The target, a DUF4279 domain-containing protein from Pseudomonadota: MATLNRALATLRVFGDDLQPDEISRLLGVKPSRSHCKGDVLSDRTGRIAKVGMWRLEATPMEPSDFNGQVASLLGSLTQDLITWANLADRYDVSLFCGWFMDEGNEGEDISPSTLLALGSRHIGLALDIYGPDGSSKNAAVPGEEEP

The starting design, a 75-residue minibinder: MKKEIKITFKFIAKAGKVVYISFSALLKLAASKGFTEEQIKKLKVSIKITEIKPDPKDPKGKLLVIEVTLILILN

The predicted pose of the binder on its target:
């Protein structure tokens, strides 16, 4: 079964000019991880951040519950929809989720409240889908798939 | 017994590529299909991977058939 319960939903904000402390102030919480564009990500390999990032992982839930994770995550953040609109206009704002599939014909239901909460905040869903052998980690071209 | 109105969209993505789905676009699509604001408050979305198949252009790669279904549940 492909389920979202094997990886935590993670709010991500990306931008070249992103300042993590400003994002934290606007959203009202500290991130799980953040960096500015140009930061050294690994001293061992010399990897440099190509874009600024701010990310916040949802609180784990037992049993795993995507809609519950979203509700808890957004409930801890600003409720000011104008702030969210300004963020989405300046930055790439998405909820990242991994699905692990054992078999085909598996998925997730997005409840009405979750759909409205994410949609009204202009938060997109970024899915990384893993097959049975774990080979899903390739470069993404996500904008090519339109509804 | 529940009644449902469903609208399903299919697309294909390469496994290992991040798939982006815009919830605001799904809400606008529902409005364009004639759902009222009150109906949209009850709108559920189902996202399913219905098929995993070999990528004919990449012997090690897989393609995913993804169905996104807008569901209005009538009480």
């Amino acid at each position: 079964m492909a389920t979202l319960n094997r990886a935590l939903a993670t709010l991500r904000v990306f931008g070249d000019d992103l300042q993590p402390d400003e994002i934290s102030r606007l959203l009202g919480v500290k991130p799980s991880r953040s960096h500015c564009k140009g930061d050294v990500l690994s001293d061992r390999t010399g990897r440099i951040a190509k874009v600024g990032m701010w990310r916040l992982e949802a609180t784990p839930m037992e049993p795993s519950d995507f809609n519950g994770q979203v509700a808890s995550l957004l409930g801890s953040l600003t409720q000011d929809l104008i702030t969210w609109a300004n963020l989405a206009d300046r930055y790439d704002v998405s909820l990242f989720c991994g699905w692990f599939m054992d078999e085909g014909n598996e998925g997730e239901d997005i409840s009405p409240s979750t759909l409205l909460a994410l949609g009204s905040r202009h938060i997109g869903l970024a899915l990384d889908i893993y097959g049975p052998d774990g080979s899903s980690k390739n470069a993404a071209v996500p904008g090519e798939e339109e509804p | 017994m529940k009644k449902e109105i469903k609208i399903t969209f299919k697309f294909i993505a390469k496994a290992g590529k991040v798939v982006y789905i815009s919830f605001s676009a799904l809400l606008k699509l529902a409005a364009s299909k004639g759902f009222t604001e009150e109906q949209i408050k009850k709108l559920k979305v189902s996202i399913k991977i219905t098929e995993i198949k070999p990528d004919p252009k990449d012997p090690k790669g897989k393609l995913l058939v993804i169905e996104v279904t807008l569901i209005l549940i009538l009480n």

Below, R12 and all residues numbered above 75 belong to the target, and the rest to the binder. The binder pairs its backbone with two stretches of the target: V19 and I21 hydrogen-bond to L127 and L125, while V45, I47 and V49 bond along N105 to I110. Nearby, F23, S24 and L27 on the binder's first helix meet the target helix bearing L115, L116, L118 and G119. All structures here are predicted, and every verdict on binding is computed from them rather than measured.

The first variant combines G16T, K17M, I47N and I66F, and predicted binding is much weaker. No reliable complex emerges, so the new contacts are unknown. Positions 16, 17 and 66 only graze the target in the starting design, whereas I47 rests against W99 and I110. A polar asparagine in that hydrophobic patch is a plausible cause, though it is not tested alone.

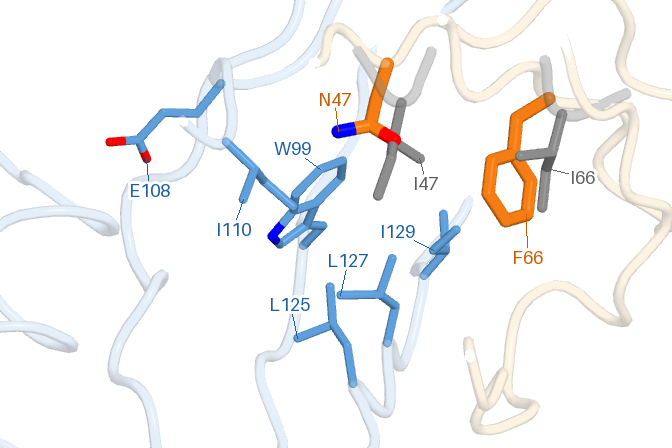
I47N and I66F near target W99, I110 and I129, with old side chains gray, new ones orange and target residues blue. Each close-up shows one of several predicted models, with close polar atoms joined by dashes; the text follows the consensus of the predictions, so the two can differ.

With I49V, the modelled interaction gets much stronger. Valine, one carbon shorter, keeps the contacts with W99 and M101 and the backbone bonds to N105 and E106, but leaves I129. Elsewhere, G16 gains a backbone bond to I129, V18 reaches D128 and I52 meets G104. The smaller side chain may let the chains settle together more closely. This variant becomes the parent, the best design so far and the base for further replacements.

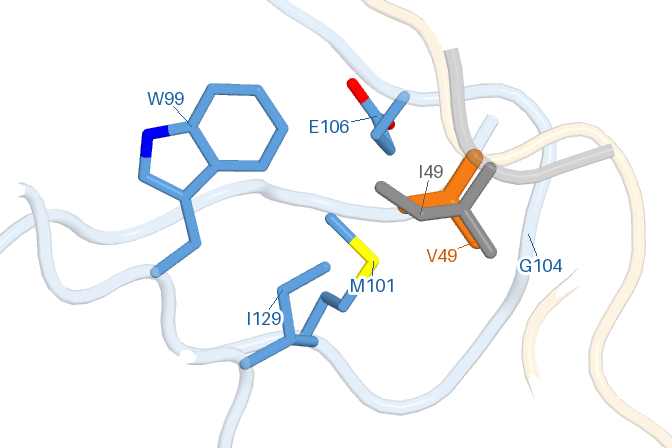
I49V with target W99, M101, E106 and I129.

V18A with L27F greatly underperforms the parent in silico and yields no dependable binding pose. V18 had covered A126 and D128, and L27 had lain against L115, L116 and G119. Alanine offers less surface and phenylalanine demands more room, so either could be responsible.

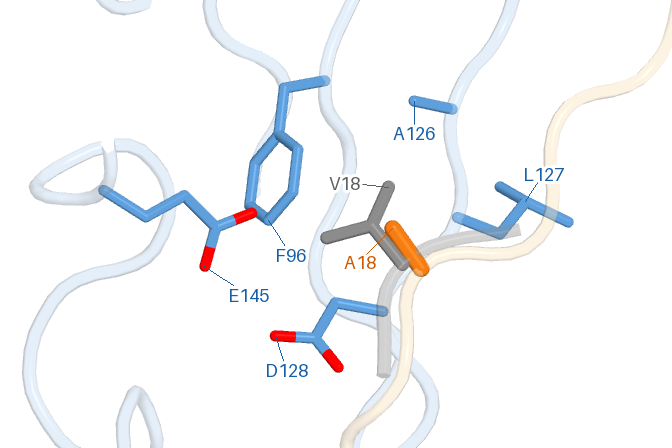
V18A with target F96, A126, L127 and D128.

F23P together with K48R is predicted to be beneficial. At the start of the first helix, where proline is usually tolerated, P23 gives up phenylalanine's contacts with I110 and L115 and sits against L118, G124 and L125. R48 trades a hydrogen bond to N105 for a salt bridge with D109. I47 also reaches L127, while I21 loses side-chain contact with L125. Credit cannot be divided, and both replacements are carried forward.

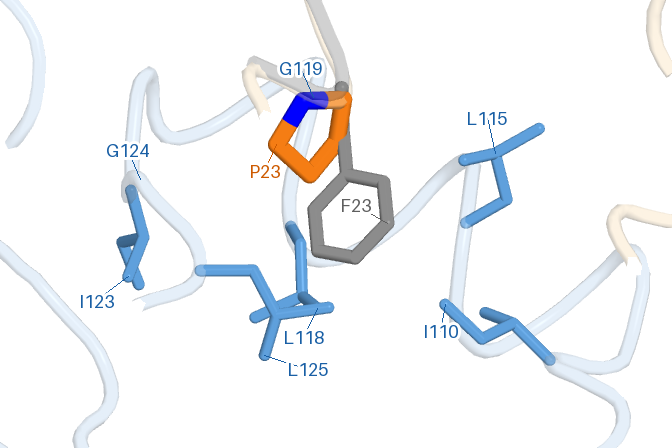
F23P with target I110, L115, L118, G124 and L125.

Adding A15M, Y20R, S24L and K60N gives a design expected to be a stronger binder. M15 reaches Y130, where alanine made no lasting contact, and L24 adds H122 to serine's contact with G119. R20 leaves A126 for a salt bridge with D92, although it lies near the like-charged R12. Position 60 stays clear of the target. The added nonpolar surface may help, and all four replacements enter the parent.

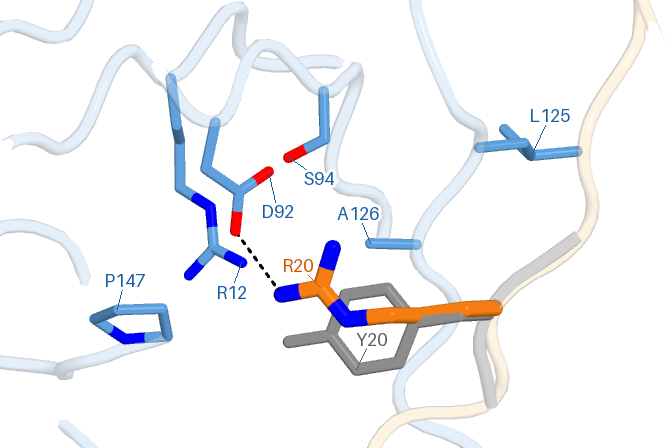
Y20R with target R12, D92 and A126.

For K42Y, K44I, I47W and V49Y, predicted binding is far weaker. Y42 remains peripheral, and I44 cannot form lysine's salt bridge with D109. W47 keeps W99 but exchanges I110 and L127 for I129. Y49 extends toward D102 and P132, losing the backbone bond to N105 and the I129 contact that V49 has by now regained. Two large rings probably crowd this strand. The parent stands.

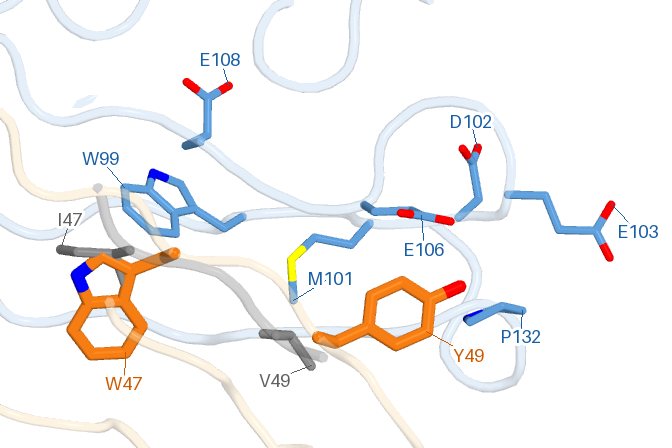
I47W and V49Y with target W99, M101, D102, E106 and P132.

The pair R20F and P23K is predicted to be strongly deleterious. F20 swaps the D92 salt bridge for contact with G124, L125 and A126. K23 leaves L118 and G124 for G119, while L24 loses G119 and H122, and L27 loses L115. These losses along the binder's helix suggest that lysine unseats it.

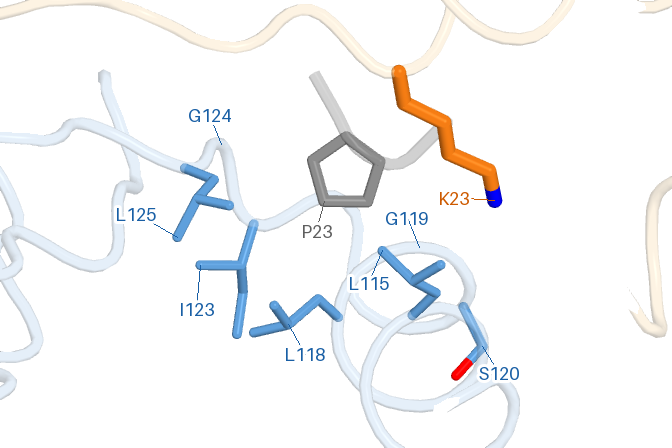
P23K with target L115, L118, G119 and G124.

K44R with I66P is predicted to be neutral, so the parent is retained. Arginine reproduces lysine's salt bridge with D109 and its contact with P112, and position 66 gives up only a glancing touch on I129. R48 loses its own bridge to D109 and turns toward N105 and E106, at no evident net cost.

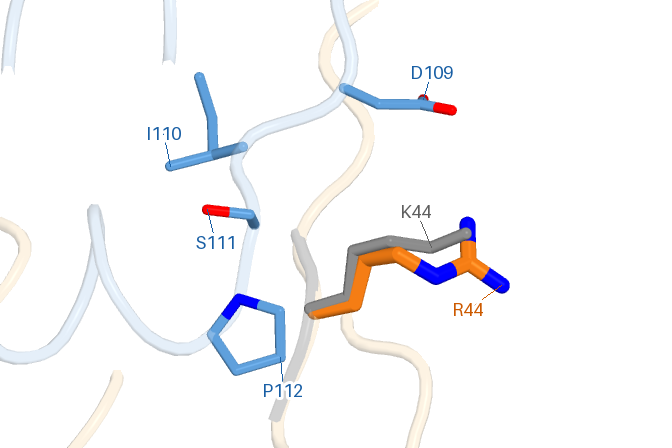
K44R with target D109 and P112.

V19W and R48Y leave the modelled interaction essentially unchanged. W19 keeps the backbone bond to L127 and adds side-chain contact there. Y48 lies along E106 and G107 with no bridge to D109, another sign that this charge pair is dispensable. Neither is kept.

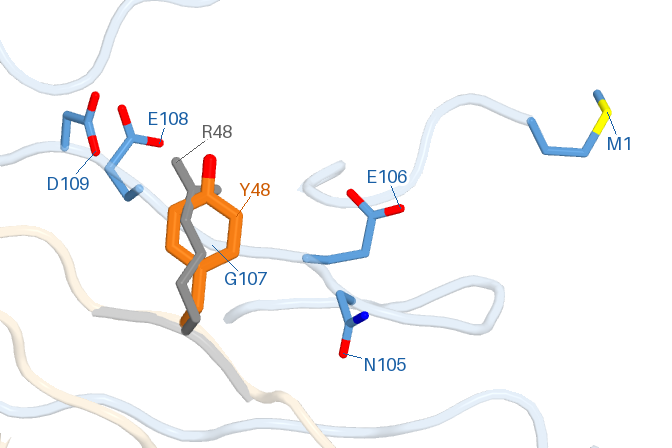
R48Y with target E106, G107 and D109.

With V45I and L64K, the design is expected to be a much weaker binder. I45 has the same partners as valine, I110 and L115. K64 replaces a hydrophobic contact with I129 by a hydrogen bond to its backbone, while V49 also loses I129 and R48 loses its bridge. Poorer nonpolar cover of I129 is a likely cost, but crowding at position 45 cannot be excluded.

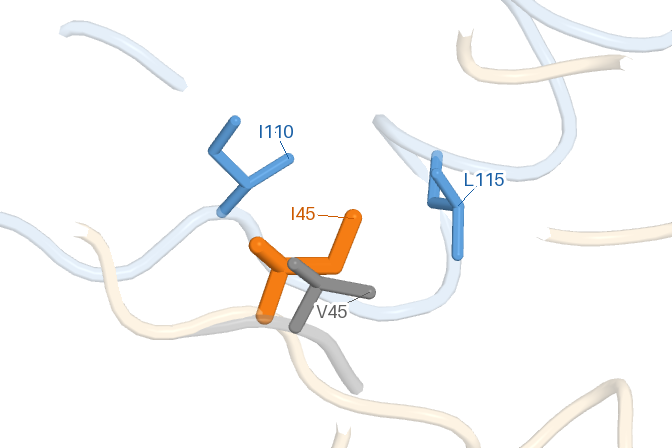
V45I with target I110 and L115.

V19Q with L64V performs on a par with the parent in silico and is not adopted. Q19 preserves the bond to L127, which needs only the main chain. V64 still contacts I129, consistent with this position preferring a nonpolar side chain without requiring leucine.

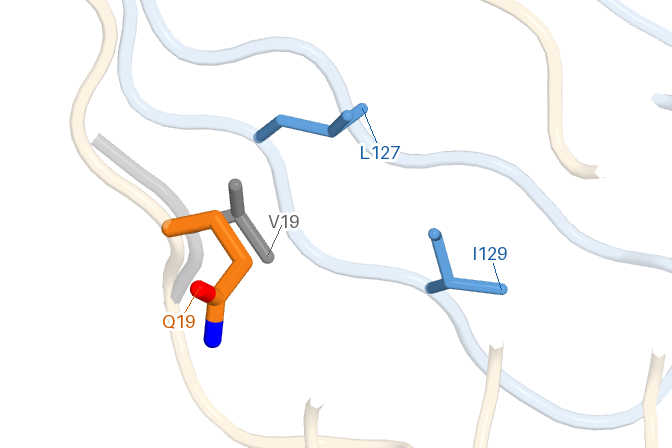
V19Q with target L127 and I129.

Under K41I, S46T, I47Y and I52Q, the modelled interaction gets far weaker. I41 gains contact with L116 and Q52 a hydrogen bond to D133, but T46 loses serine's bond to D109 and Y47 loses L127. V49 also loses its backbone bonds to N105 and E106, suggesting that the strand peels away, perhaps pushed by the bulky tyrosine.

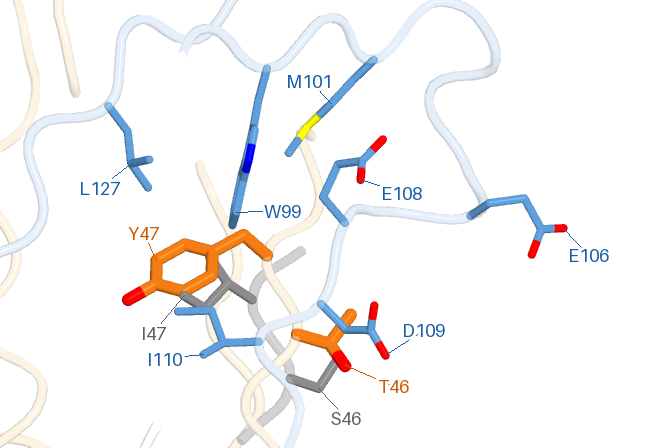
I47Y and S46T with target W99, E106, D109, I110 and L127.

Predicted binding holds steady with V19F and R20T, and the parent stays. F19 maintains the backbone bond to L127. T20 only brushes L125 and A126, giving up both the attraction to D92 and the proximity to R12, effects that may roughly cancel. This tolerance points toward P23K as the costlier partner of R20F, without proving it.

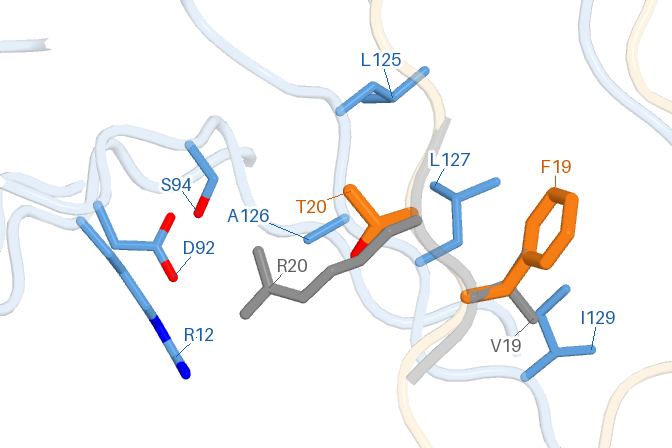
R20T and V19F with target R12, D92, A126 and L127.

K41R plus K62R neither outperforms nor underperforms the parent in silico. R41 lies more fully against L116, and R62 keeps lysine's salt bridge to D133 with some added contact. R48 again drifts from D109. These charge-preserving replacements are not retained.

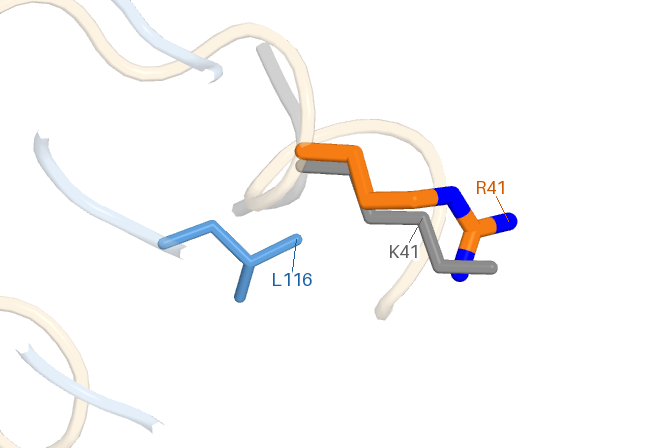
K41R with target L116.

The combination of G16R, K17G, L27F and L43K is predicted to be highly deleterious. Positions 16 and 17 stay at the fringe, and F27 still meets L115 and L116. K43 abandons leucine's contact with L115, while M15 loses Y130 and V49 loses I129. Hydrophobic contact thus thins in several places, and no single replacement can be blamed.

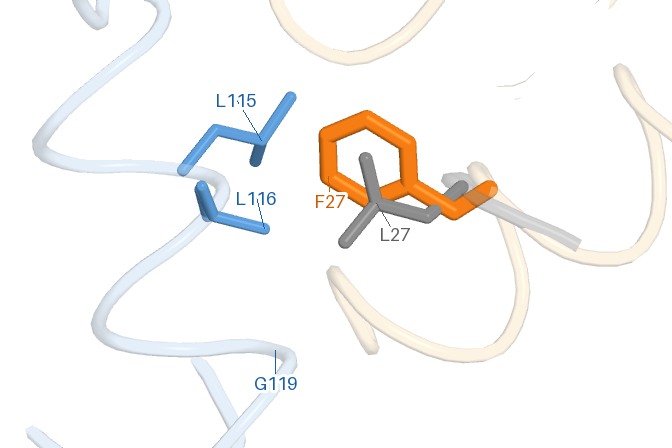
L27F with target L115, L116 and G119.

A variant carrying M15R, L24I, L27N and K42M underperforms by a wide margin in silico. R15 keeps Y130 and gains a salt bridge to D133, and M42 remains marginal. However, I24 loses G119, N27 loses L116 and scarcely reaches L115, and V45 loses side-chain contact with I110. A polar asparagine is probably poor cover for the two target leucines.

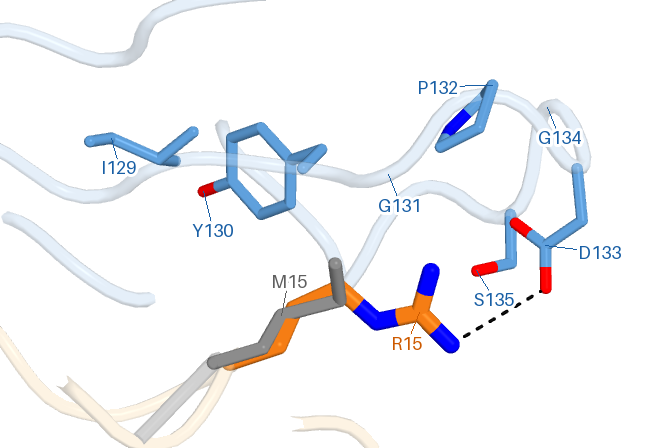
M15R with target Y130, G131 and D133.

V18K with R20K makes no appreciable difference to predicted binding and is set aside. K18 moves from A126 to F96 and comes near the like-charged R12. K20 keeps the D92 bridge while no longer lying close to R12. Position 18 therefore seems not to need valine.

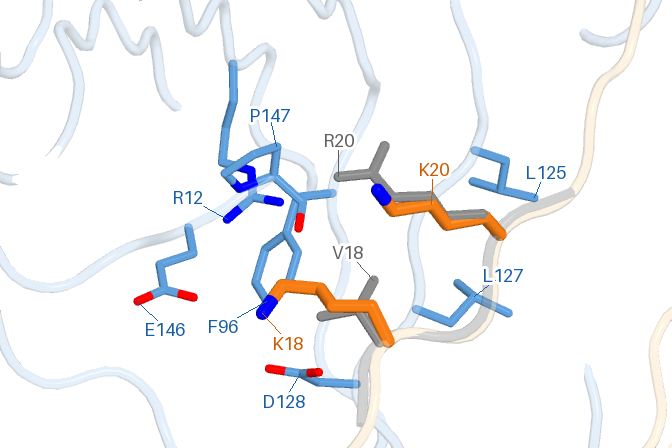
V18K and R20K with target R12 and F96.

With P23L, L43V, I47Y and R48N, predicted binding is much weaker. L23 contacts L115, L118 and L125 but not G124, and V43 still meets L115. N48 loses the D109 bridge, a loss tolerated before. Y47 leaves W99 and L127 for L125 while keeping I110, which makes it a leading suspect, although position 23 may contribute.

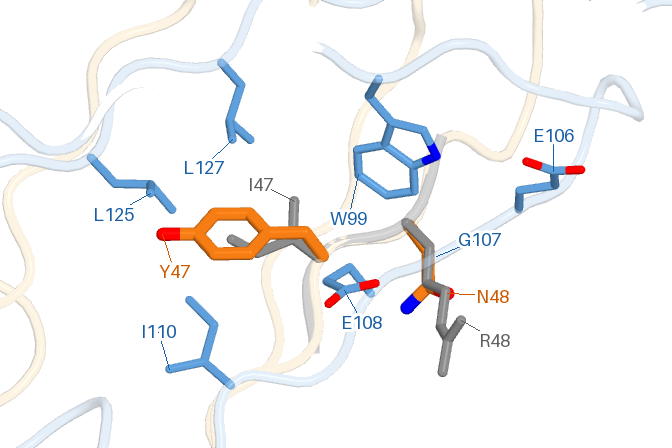
I47Y and R48N with target W99, G107, I110, L125 and L127.

The best design overall is the parent carrying A15M, Y20R, F23P, S24L, K48R, I49V and K60N. Its complex is confidently modelled, and it is expected to be a much stronger binder than the starting design.

Its sequence: MKKEIKITFKFIAKMGKVVRISPLALLKLAASKGFTEEQIKKLKVSIRVTEIKPDPKDPNGKLLVIEVTLILILN

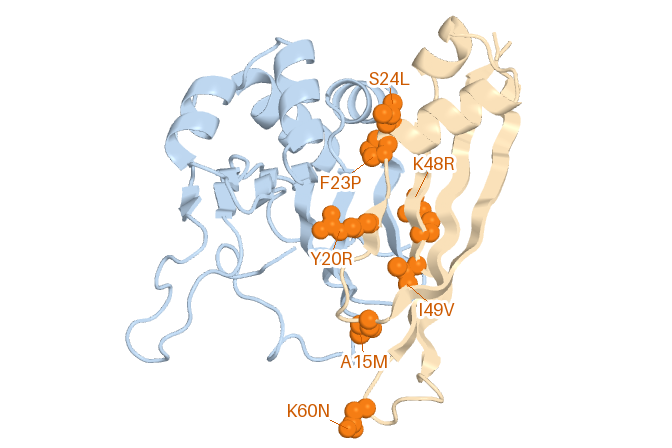
The whole final complex, with the target pale blue, the binder pale orange and side chains that differ from the start as orange spheres.

The predictions favor a binder that preserves backbone pairing on both sides, through positions 19 and 21 to target L127 and L125, and through 45, 47 and 49 to N105 through I110. Compact, branched, nonpolar side chains suit the latter strand: valine at 45, isoleucine at 47 against W99, I110 and L127, and valine at 49 beside M101, the only replacement shown to help on its own. They also favor proline at 23 against L118 and G124, leucines at 24, 27 and 43 around the target helix, methionine at 15 on Y130, and leucine or valine at 64 on I129.

Lysine or arginine serves at 44 and 62, opposite D109 and D133, whereas the salt bridges from 20 and 48 appear optional and position 19 accepts varied side chains. The models argue for avoiding aromatic rings at 27, 47 and 49, larger residues at 23, and polar or charged residues at 27, 43, 47 and 64, bearing in mind that each of these warnings comes from variants with several replacements.